Biochemist: The target is an ASCH domain-containing protein from a marine sediment metagenome, possibly just one domain of it, and the binder is a nanobody.

The target sequence: MALENWVKLPVGKVVCMRFKEYRVTPREITDPFWKTPRTVESLLFLVSHVDGKPVDKTFSVVSEKLALEFKPYLEDGSYRGYEWCLVKDAPGFVAPRIAKRTRI

The starting nanobody: EVQLVESGGGVVQPGGSLRLSCAASGSSIRDNDLAWYRQAPGKQRELVALIDEYLVIVSADSVKGRFTISRVNAKDTVYLQMNSLRPEDTALYYCYMAIENPFTLRIYWGQGTLVTVSS

Folding the sequences together gives this model.
């Protein structure tokens, strides 16, 4: 899996995205301390723009807390009407936070 | 197959220095988080330092100013420079790499290298 088709968030940099679709998809986590791989559900977005530039990438939300912040905007499709600016505050598996939501 | 092989552990006096190395094979380290963890007898494994692909570092408070993590992507190698060593730094030190994409997260550990700081 050498594809670089997903959005990564550098620590301390606000990255603003527009989304065109979402789905809930399984994500497999393998750690040698577990006898079997774990599967968790993630919120996977198809990203149409990053910092105003058109792209064809994905963005994955694994944090349940962050996914709940998106949830009110998912069913009615209103998430498509916003630009979502996220920032990661520390390296590693630290969930990003929504810094700004701006109507397009 | 991804493998991590640590080296550089040993016995050292308090105040001494050691440099740990971890060579990765089976994958490039370029796009991946790298870290050192340690486990002292009777204690849980704890993060010592982590370096991401953008060279942003987080370190445990107990090692700040004394330990420095670094990476050389061209060598697929991560290092831990340990200075001003103390008896409480005695532990088995593990190299860590996380390989992530939208569908999978795979965590790899080395076998560990023992650091003993004798008082």
């Amino acid at each position: 899996m050498a594809l670089e088709n997903w959005v990564k968030l550098p620590v301390g940099k606000v990255v603003c995205m527009r989304f065109k679709e979402y789905r809930v998809t399984p994500r497999e986590i393998t750690d040698p301390f577990w006898k079997t791989p774990r599967t968790v559900e993630s919120l996977l977005f198809l990203v149409s723009h990053v910092d105003g530039k058109p792209v064809d990438k994905t963005f994955s939300v694994v944090s349940e807390k962050l996914a709940l912040e998106f949830k009110p905007y998912l069913e009615d499709g209103s998430y498509r009407g916003y630009e979502w600016c996220l920032v990661k505050d520390a390296p590693g598996f630290v969930a990003p936070r929504i810094a700004k939501r701006t109507r397009i | 197959e991804v493998q991590l092989v640590e080296s550089g552990g040993g016995v050292v006096q308090p105040g001494g220095s050691l440099r740990l190395s971890c060579a990765a094979s089976g994958s490039s380290i370029r796009d991946n988080d790298l870290a050192w963890y340690r486990q002292a007898p009777g204690k849980q494994r704890e993060l010592v330092a982590l370096i991401d692909e953008y060279l942003v570092i987080v370190s445990a408070d107990s090692v700040k100013g004394r330990f420095t993590i670094s990476r050389v992507n061209a060598k697929d190698t991560v290092y831990l420079q340990m200075n001003s060593l103390r008896p409480e730094d005695t532990a088995l030190y593990y190299c860590y790499m996380a390989i992530e994409n939208p569908f999978t997260l795979r965590i790899y550990w080395g076998q560990g290298t023992l650091v003993t700081v004798s008082s």

Numbering runs sequentially along each chain, with no antibody scheme. Where is the site?

Structural biologist: The nanobody's CDR3 runs along the target's R27 to T30 strand, pairing backbone to backbone. CDR2 meets the target's loops at K8, P10, V11 and P91, while framework residues cover the target's F33. All structures and outcomes here are computed, and none has experimental support.

Biochemist: In the first round, do N101->R and P102->L in CDR3 give the target a stronger partner?

Structural biologist: No, a far weaker one is predicted. Originally, N101 hydrogen-bonds to the target's R27 through backbone, and P102 rests on the target's W6. The variant has no reliable binding pose, and neither substitution can be blamed alone.

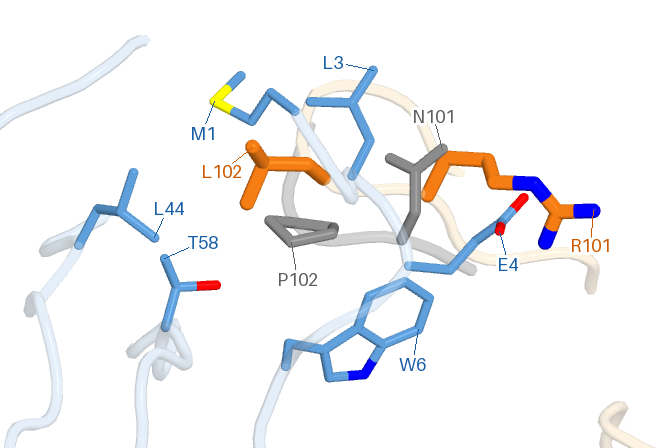
N101->R and P102->L near the target's W6, L44 and T58, with old side chains gray, new ones orange and target residues blue. Only one of the repeated predictions is pictured each time, with dashes for its possible hydrogen bonds; the text counts only contacts that most of the models share.

Biochemist: What's the binding outcome of I57->N in CDR2?

Structural biologist: A predicted improvement, making this the running best. Both residues only graze the target's P91, so contacts don't explain the gain. A polar side chain may suit a position so little buried by the target.

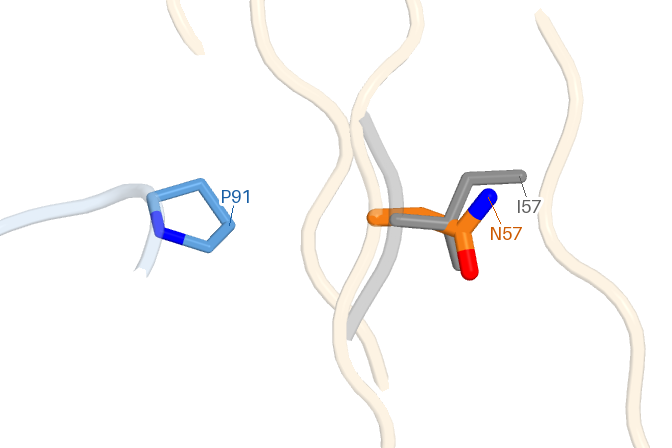
I57->N beside the target's P91.

Biochemist: Tell me what L105->Y in CDR3 does to affinity.

Structural biologist: It lowers predicted affinity sharply. Leucine packs against the target's I29 and F93 while its backbone pairs with the target's E28 and T30. Tyrosine yields no dependable pose, perhaps because its ring cannot fit without disturbing that pairing.

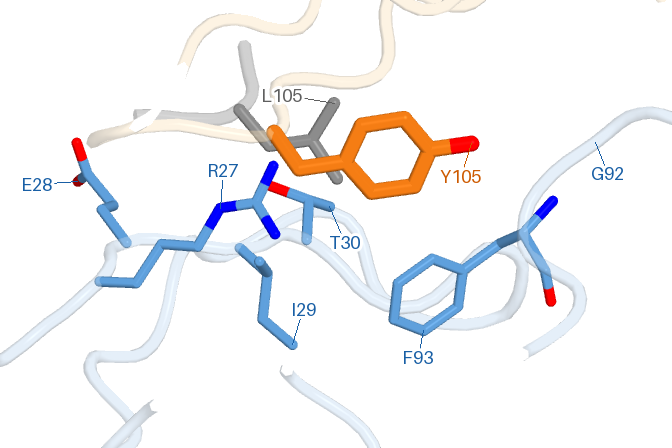
L105->Y among the target's E28, I29, T30 and F93.

Biochemist: What's Y54->R in CDR2 likely to do to binding?

Structural biologist: Likely diminish it greatly. Tyrosine lies against the target's P10, and with arginine the complex cannot be placed confidently. Aromatic rings stack well on proline, and a positive charge may be unwelcome near the target's K8.

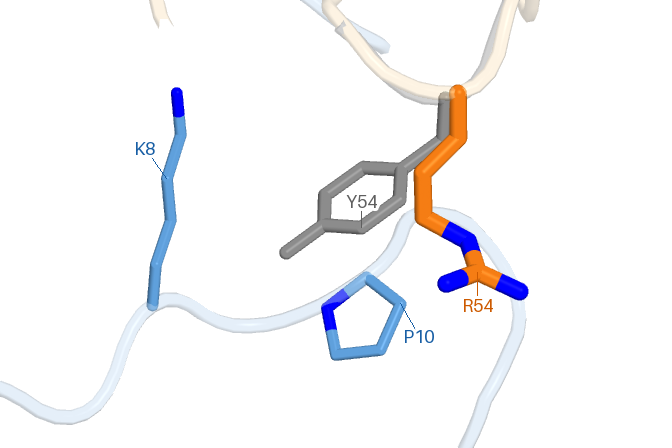
Y54->R with the target's K8 and P10.

Biochemist: Does V56->F in CDR2 make a stronger partner than the running best?

Structural biologist: No, a much weaker one in the model. Valine nestles against the target's V11 and P91, whereas phenylalanine leaves the pose uncertain. The ring is probably too bulky there.

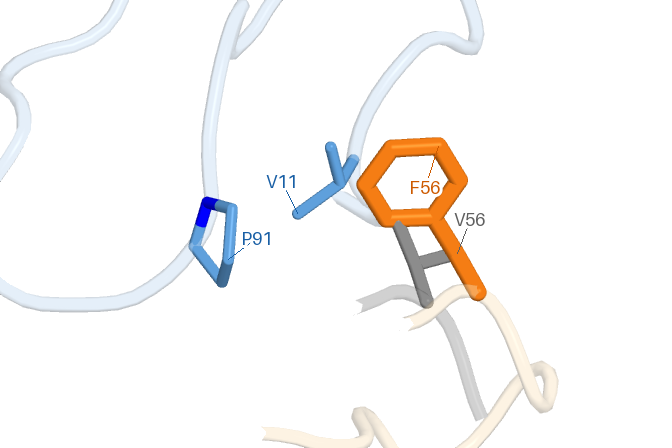
V56->F next to the target's V11 and P91.

Biochemist: What comes of N57->R?

Structural biologist: A reduction in predicted binding. Arginine, like asparagine, merely brushes the target's P91, so the contacts offer no explanation. Evidently not every polar residue does equally well here.

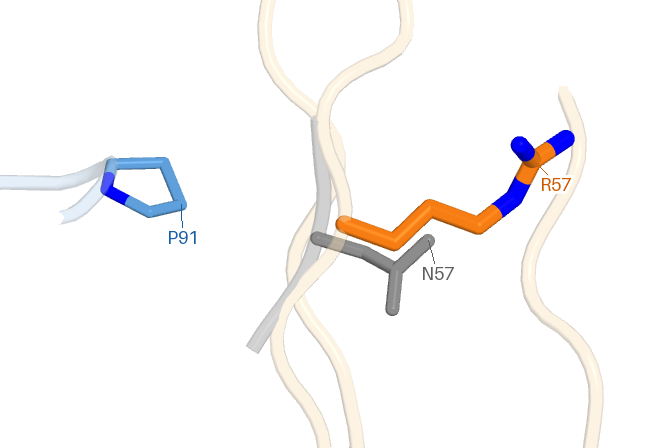
N57->R beside the target's P91.

Biochemist: Tell me how P102->A affects affinity.

Structural biologist: The prediction drops steeply. Proline sits on the target's W6, and alanine gives no trustworthy pose. Losing that packing and proline's backbone rigidity, with nothing in return, could account for it.

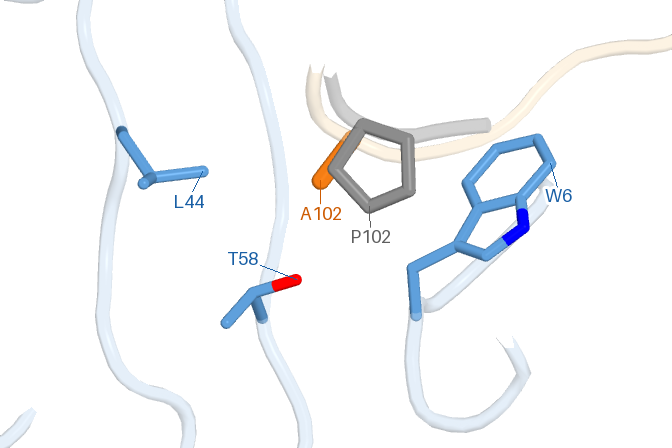
P102->A near the target's W6, L44 and T58.

Biochemist: What is D52->S in CDR2 likely to do?

Structural biologist: Weaken binding greatly, by the prediction. Aspartate packs against the target's P91, and no convincing complex emerges with serine. That contact hardly explains so large a loss, though aspartate might also help shape the loop.

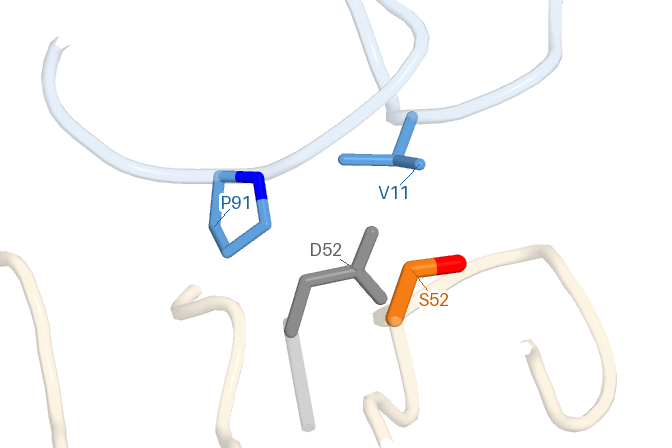
D52->S with the target's V11 and P91.

Biochemist: Does V56->A give the target a stronger partner?

Structural biologist: Yes, a stronger one is predicted, and it becomes the running best. Alanine keeps valine's contacts with the target's V11 and P91. Elsewhere, the binder's Y96 gains packing on the target's F93, and the binder's N101 on the target's L3. A smaller side chain may let the nanobody settle more comfortably.

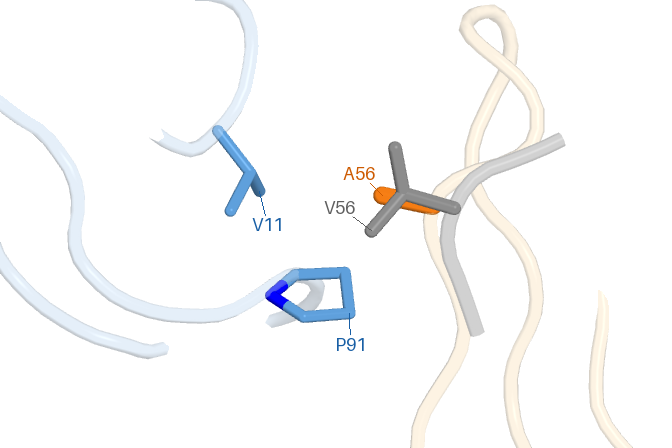
V56->A next to the target's V11 and P91.

Biochemist: What's the binding outcome of P102->D with T104->Y, both in CDR3?

Structural biologist: A computed improvement, so both join the running best. Proline touched the target's W6 and made a backbone hydrogen bond to its R27. Aspartate instead packs on the target's L44 and hydrogen-bonds to its T58 and S60, whose hydroxyls suit a carboxylate. Tyrosine lies against the target's E28, which threonine only skimmed.

The binder's D31, N101 and F103 give up contacts with the target's K8, L3 and L44, respectively. This round cannot divide the credit between the substitutions.

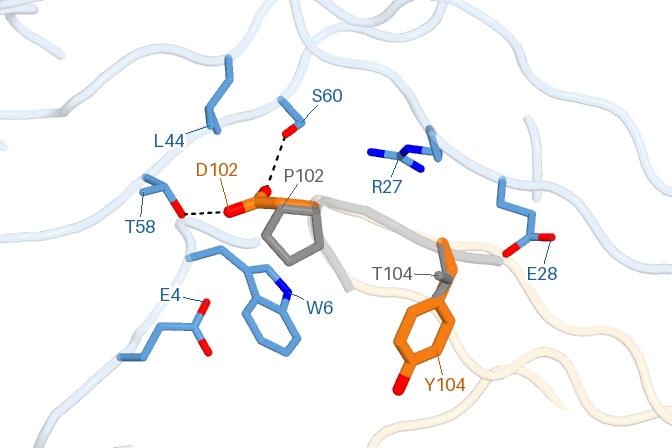
P102->D and T104->Y with the target's W6, E28, L44, T58 and S60.

Biochemist: Tell me what D102->E does to affinity.

Structural biologist: It lowers modelled affinity considerably. Glutamate keeps the contact with the target's L44 and the hydrogen bond to its T58, but loses the bond to S60. The charge is unchanged, which suggests that side-chain length matters.

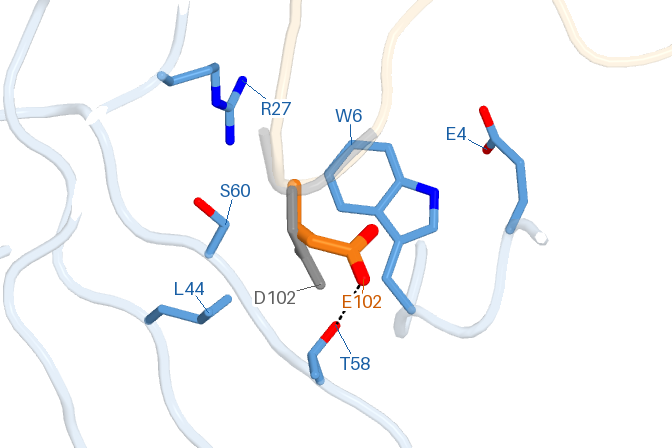
D102->E near the target's L44, T58 and S60.

Biochemist: What are Y54->T and N101->H together likely to do?

Structural biologist: Likely diminish binding a great deal. Tyrosine was covering the target's K8 and P10, but threonine makes no lasting contact, and the binder's E53 stops packing on K8 too. Histidine trades asparagine's packing on the target's W6 for a backbone hydrogen bond to its R27. The lost ring is a plausible cause, but isn't isolated here.

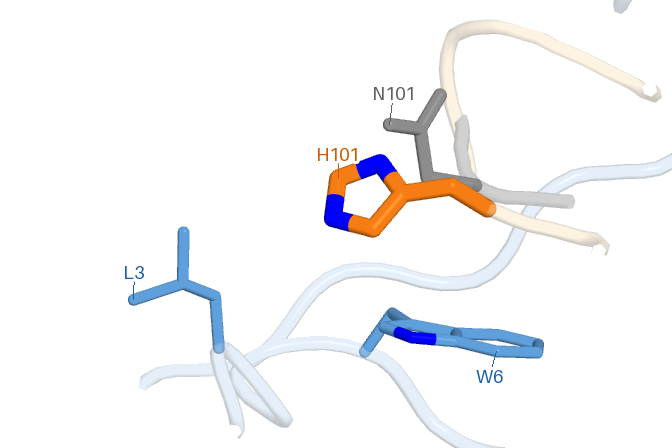
N101->H with the target's L3 and W6.

Biochemist: Is D102->G a stronger partner than the running best?

Structural biologist: No, it is predicted to be far weaker. Glycine only brushes the target's R27 and S60. Aspartate's packing on the target's L44 and both side-chain hydrogen bonds disappear, supporting the idea that they anchor the loop.

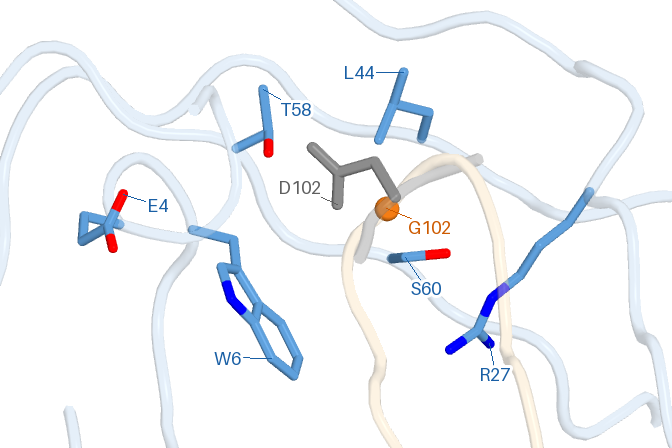
D102->G near the target's R27, L44, T58 and S60.

Biochemist: What's the outcome of L105->E?

Structural biologist: A large predicted reduction. The backbone still pairs with the target's E28 and T30, and the binder's D31 regains a backbone hydrogen bond to the target's K8. But leucine's packing on the target's I29 and F93 is gone. Strand pairing seems insufficient when a charge faces that hydrophobic patch.

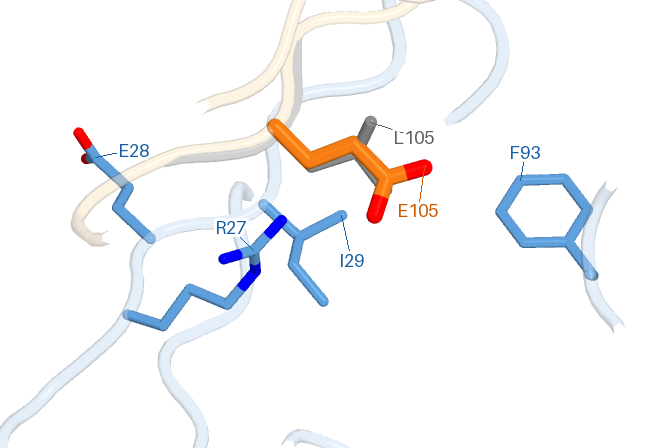
L105->E among the target's E28, I29 and F93.

Biochemist: Tell me what F103->Y in CDR3 does to affinity.

Structural biologist: It leaves predicted affinity about the same, so the running best keeps phenylalanine. Both residues bond backbone to backbone with the target's E28, an interaction that an extra ring hydroxyl need not disturb.

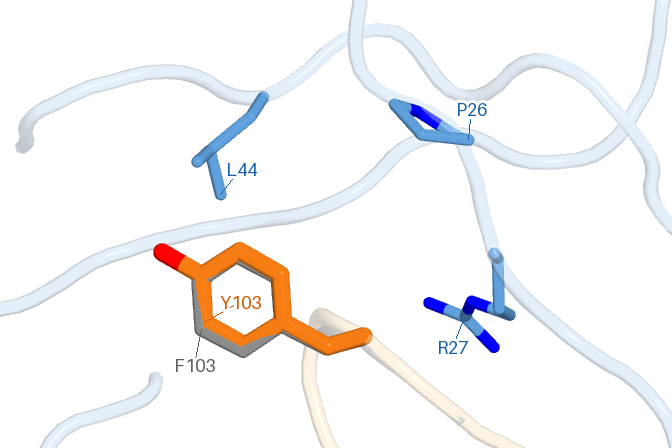
F103->Y near the target's P26, R27 and L44.

Biochemist: What are Y96->V and N101->W, both in CDR3, likely to do?

Structural biologist: Likely cut binding severely. In the running best, Y96 just reaches the target's F93, and N101 packs on the target's W6. The variant has no credible pose. Tryptophan may crowd the interface, or valine may support the loop poorly, and the pair can't distinguish these.

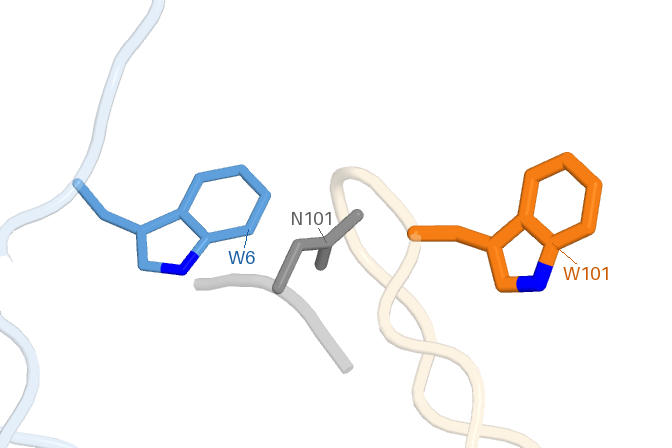
N101->W beside the target's W6, with the variant laid onto the earlier design's pose.

Biochemist: Do A56->I in CDR2 and I107->V in CDR3 make a stronger partner?

Structural biologist: No, a far weaker one is expected. A56 fits against the target's V11 and P91, while I107 pairs with the backbone of the target's T30 and packs on the target's D31. With both replaced, the pose is unresolved. Crowding at 56 would fit earlier rounds, but the shorter valine could also contribute.

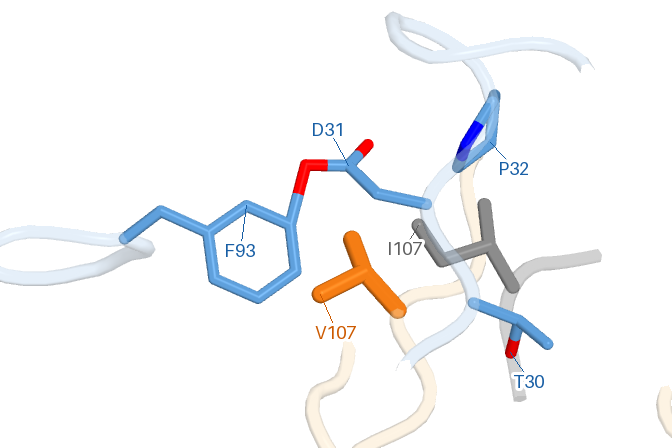
I107->V with the target's T30, D31, P32 and F93.

Biochemist: What's the binding outcome of A56->V with D102->T?

Structural biologist: A large computed reduction. Valine loses alanine's packing on the target's P91 and scarcely reaches its V11. Threonine packs on the target's L44 and T58 and hydrogen-bonds to T58, but misses S60. Gains elsewhere, including a salt bridge from the binder's R106 to the target's E28, don't compensate. Either substitution could be responsible.

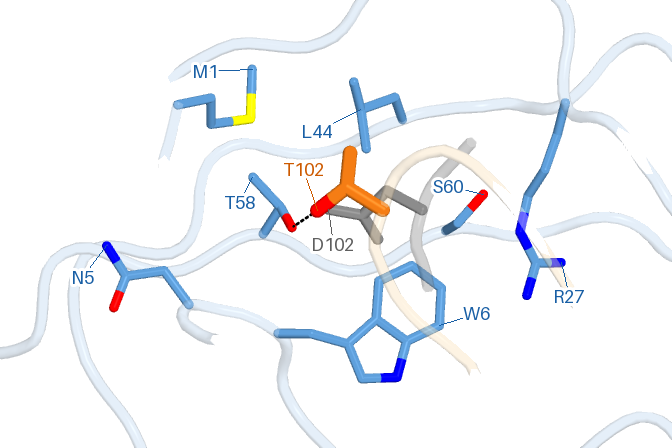
D102->T near the target's L44, T58 and S60.

Biochemist: Tell me what Y54->F does to affinity.

Structural biologist: It raises predicted affinity, giving a new running best. Phenylalanine packs on the target's K8 and P10 just as tyrosine does, so the contacts don't explain the gain. The ring appears to be what counts, and removing the hydroxyl may ease its burial.

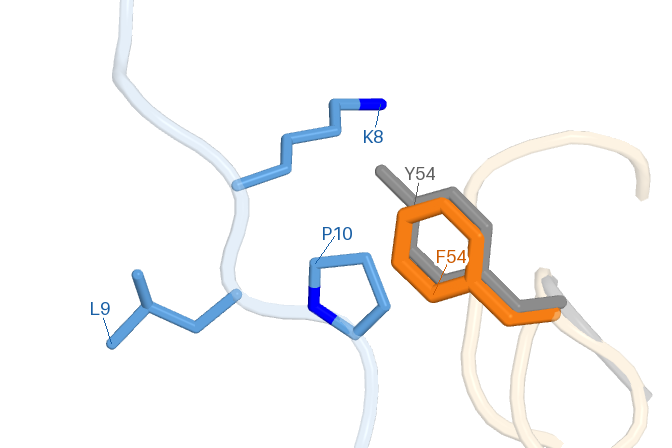
Y54->F with the target's K8, L9 and P10.

Biochemist: Which design is best overall?

Structural biologist: That one, carrying Y54->F, V56->A, I57->N, P102->D and T104->Y. It is predicted to bind far better than the starting nanobody, with a confidently modelled interface.

Its sequence: EVQLVESGGGVVQPGGSLRLSCAASGSSIRDNDLAWYRQAPGKQRELVALIDEFLANVSADSVKGRFTISRVNAKDTVYLQMNSLRPEDTALYYCYMAIENDFYLRIYWGQGTLVTVSS

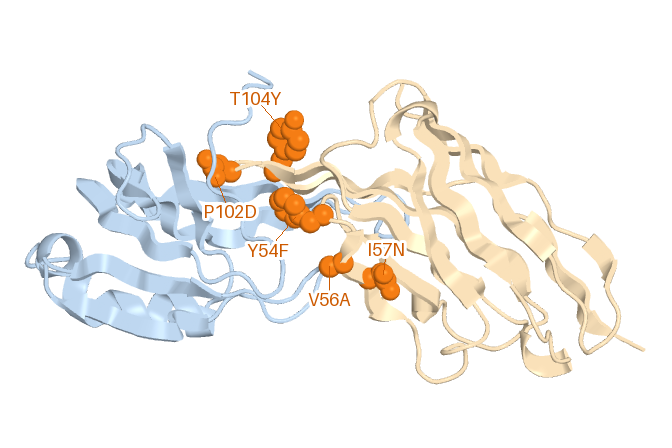
The final complex, with the target pale blue, the binder pale orange and side chains that differ from the start as orange spheres.

Biochemist: So what does this target want from a binder?

Structural biologist: The predictions favor a CDR3 whose positions 103, 105 and 107 pair with the backbone of the target's E28 and T30. They favor leucine at 105, against the target's I29, and aspartate at 102, reaching both the target's T58 and S60. Tyrosine at 104 accompanies that aspartate but is never tested alone, and 103 accepts phenylalanine or tyrosine.

In CDR2, they favor phenylalanine at 54 over the target's K8 and P10, a small alanine at 56 against its V11 and P91, aspartate at 52, and asparagine at the peripheral 57. The binder's D31 and E53 form salt bridges with the target's K8, and its E100 with the target's R27, though no round varies those residues.

The predictions argue against bulk at 56, losing the ring at 54, serine at 52, arginine at 57, tyrosine or glutamate at 105, and replacements for D102 that reach only one hydroxyl or neither. Larger residues at 101 also fare badly, although always alongside another substitution.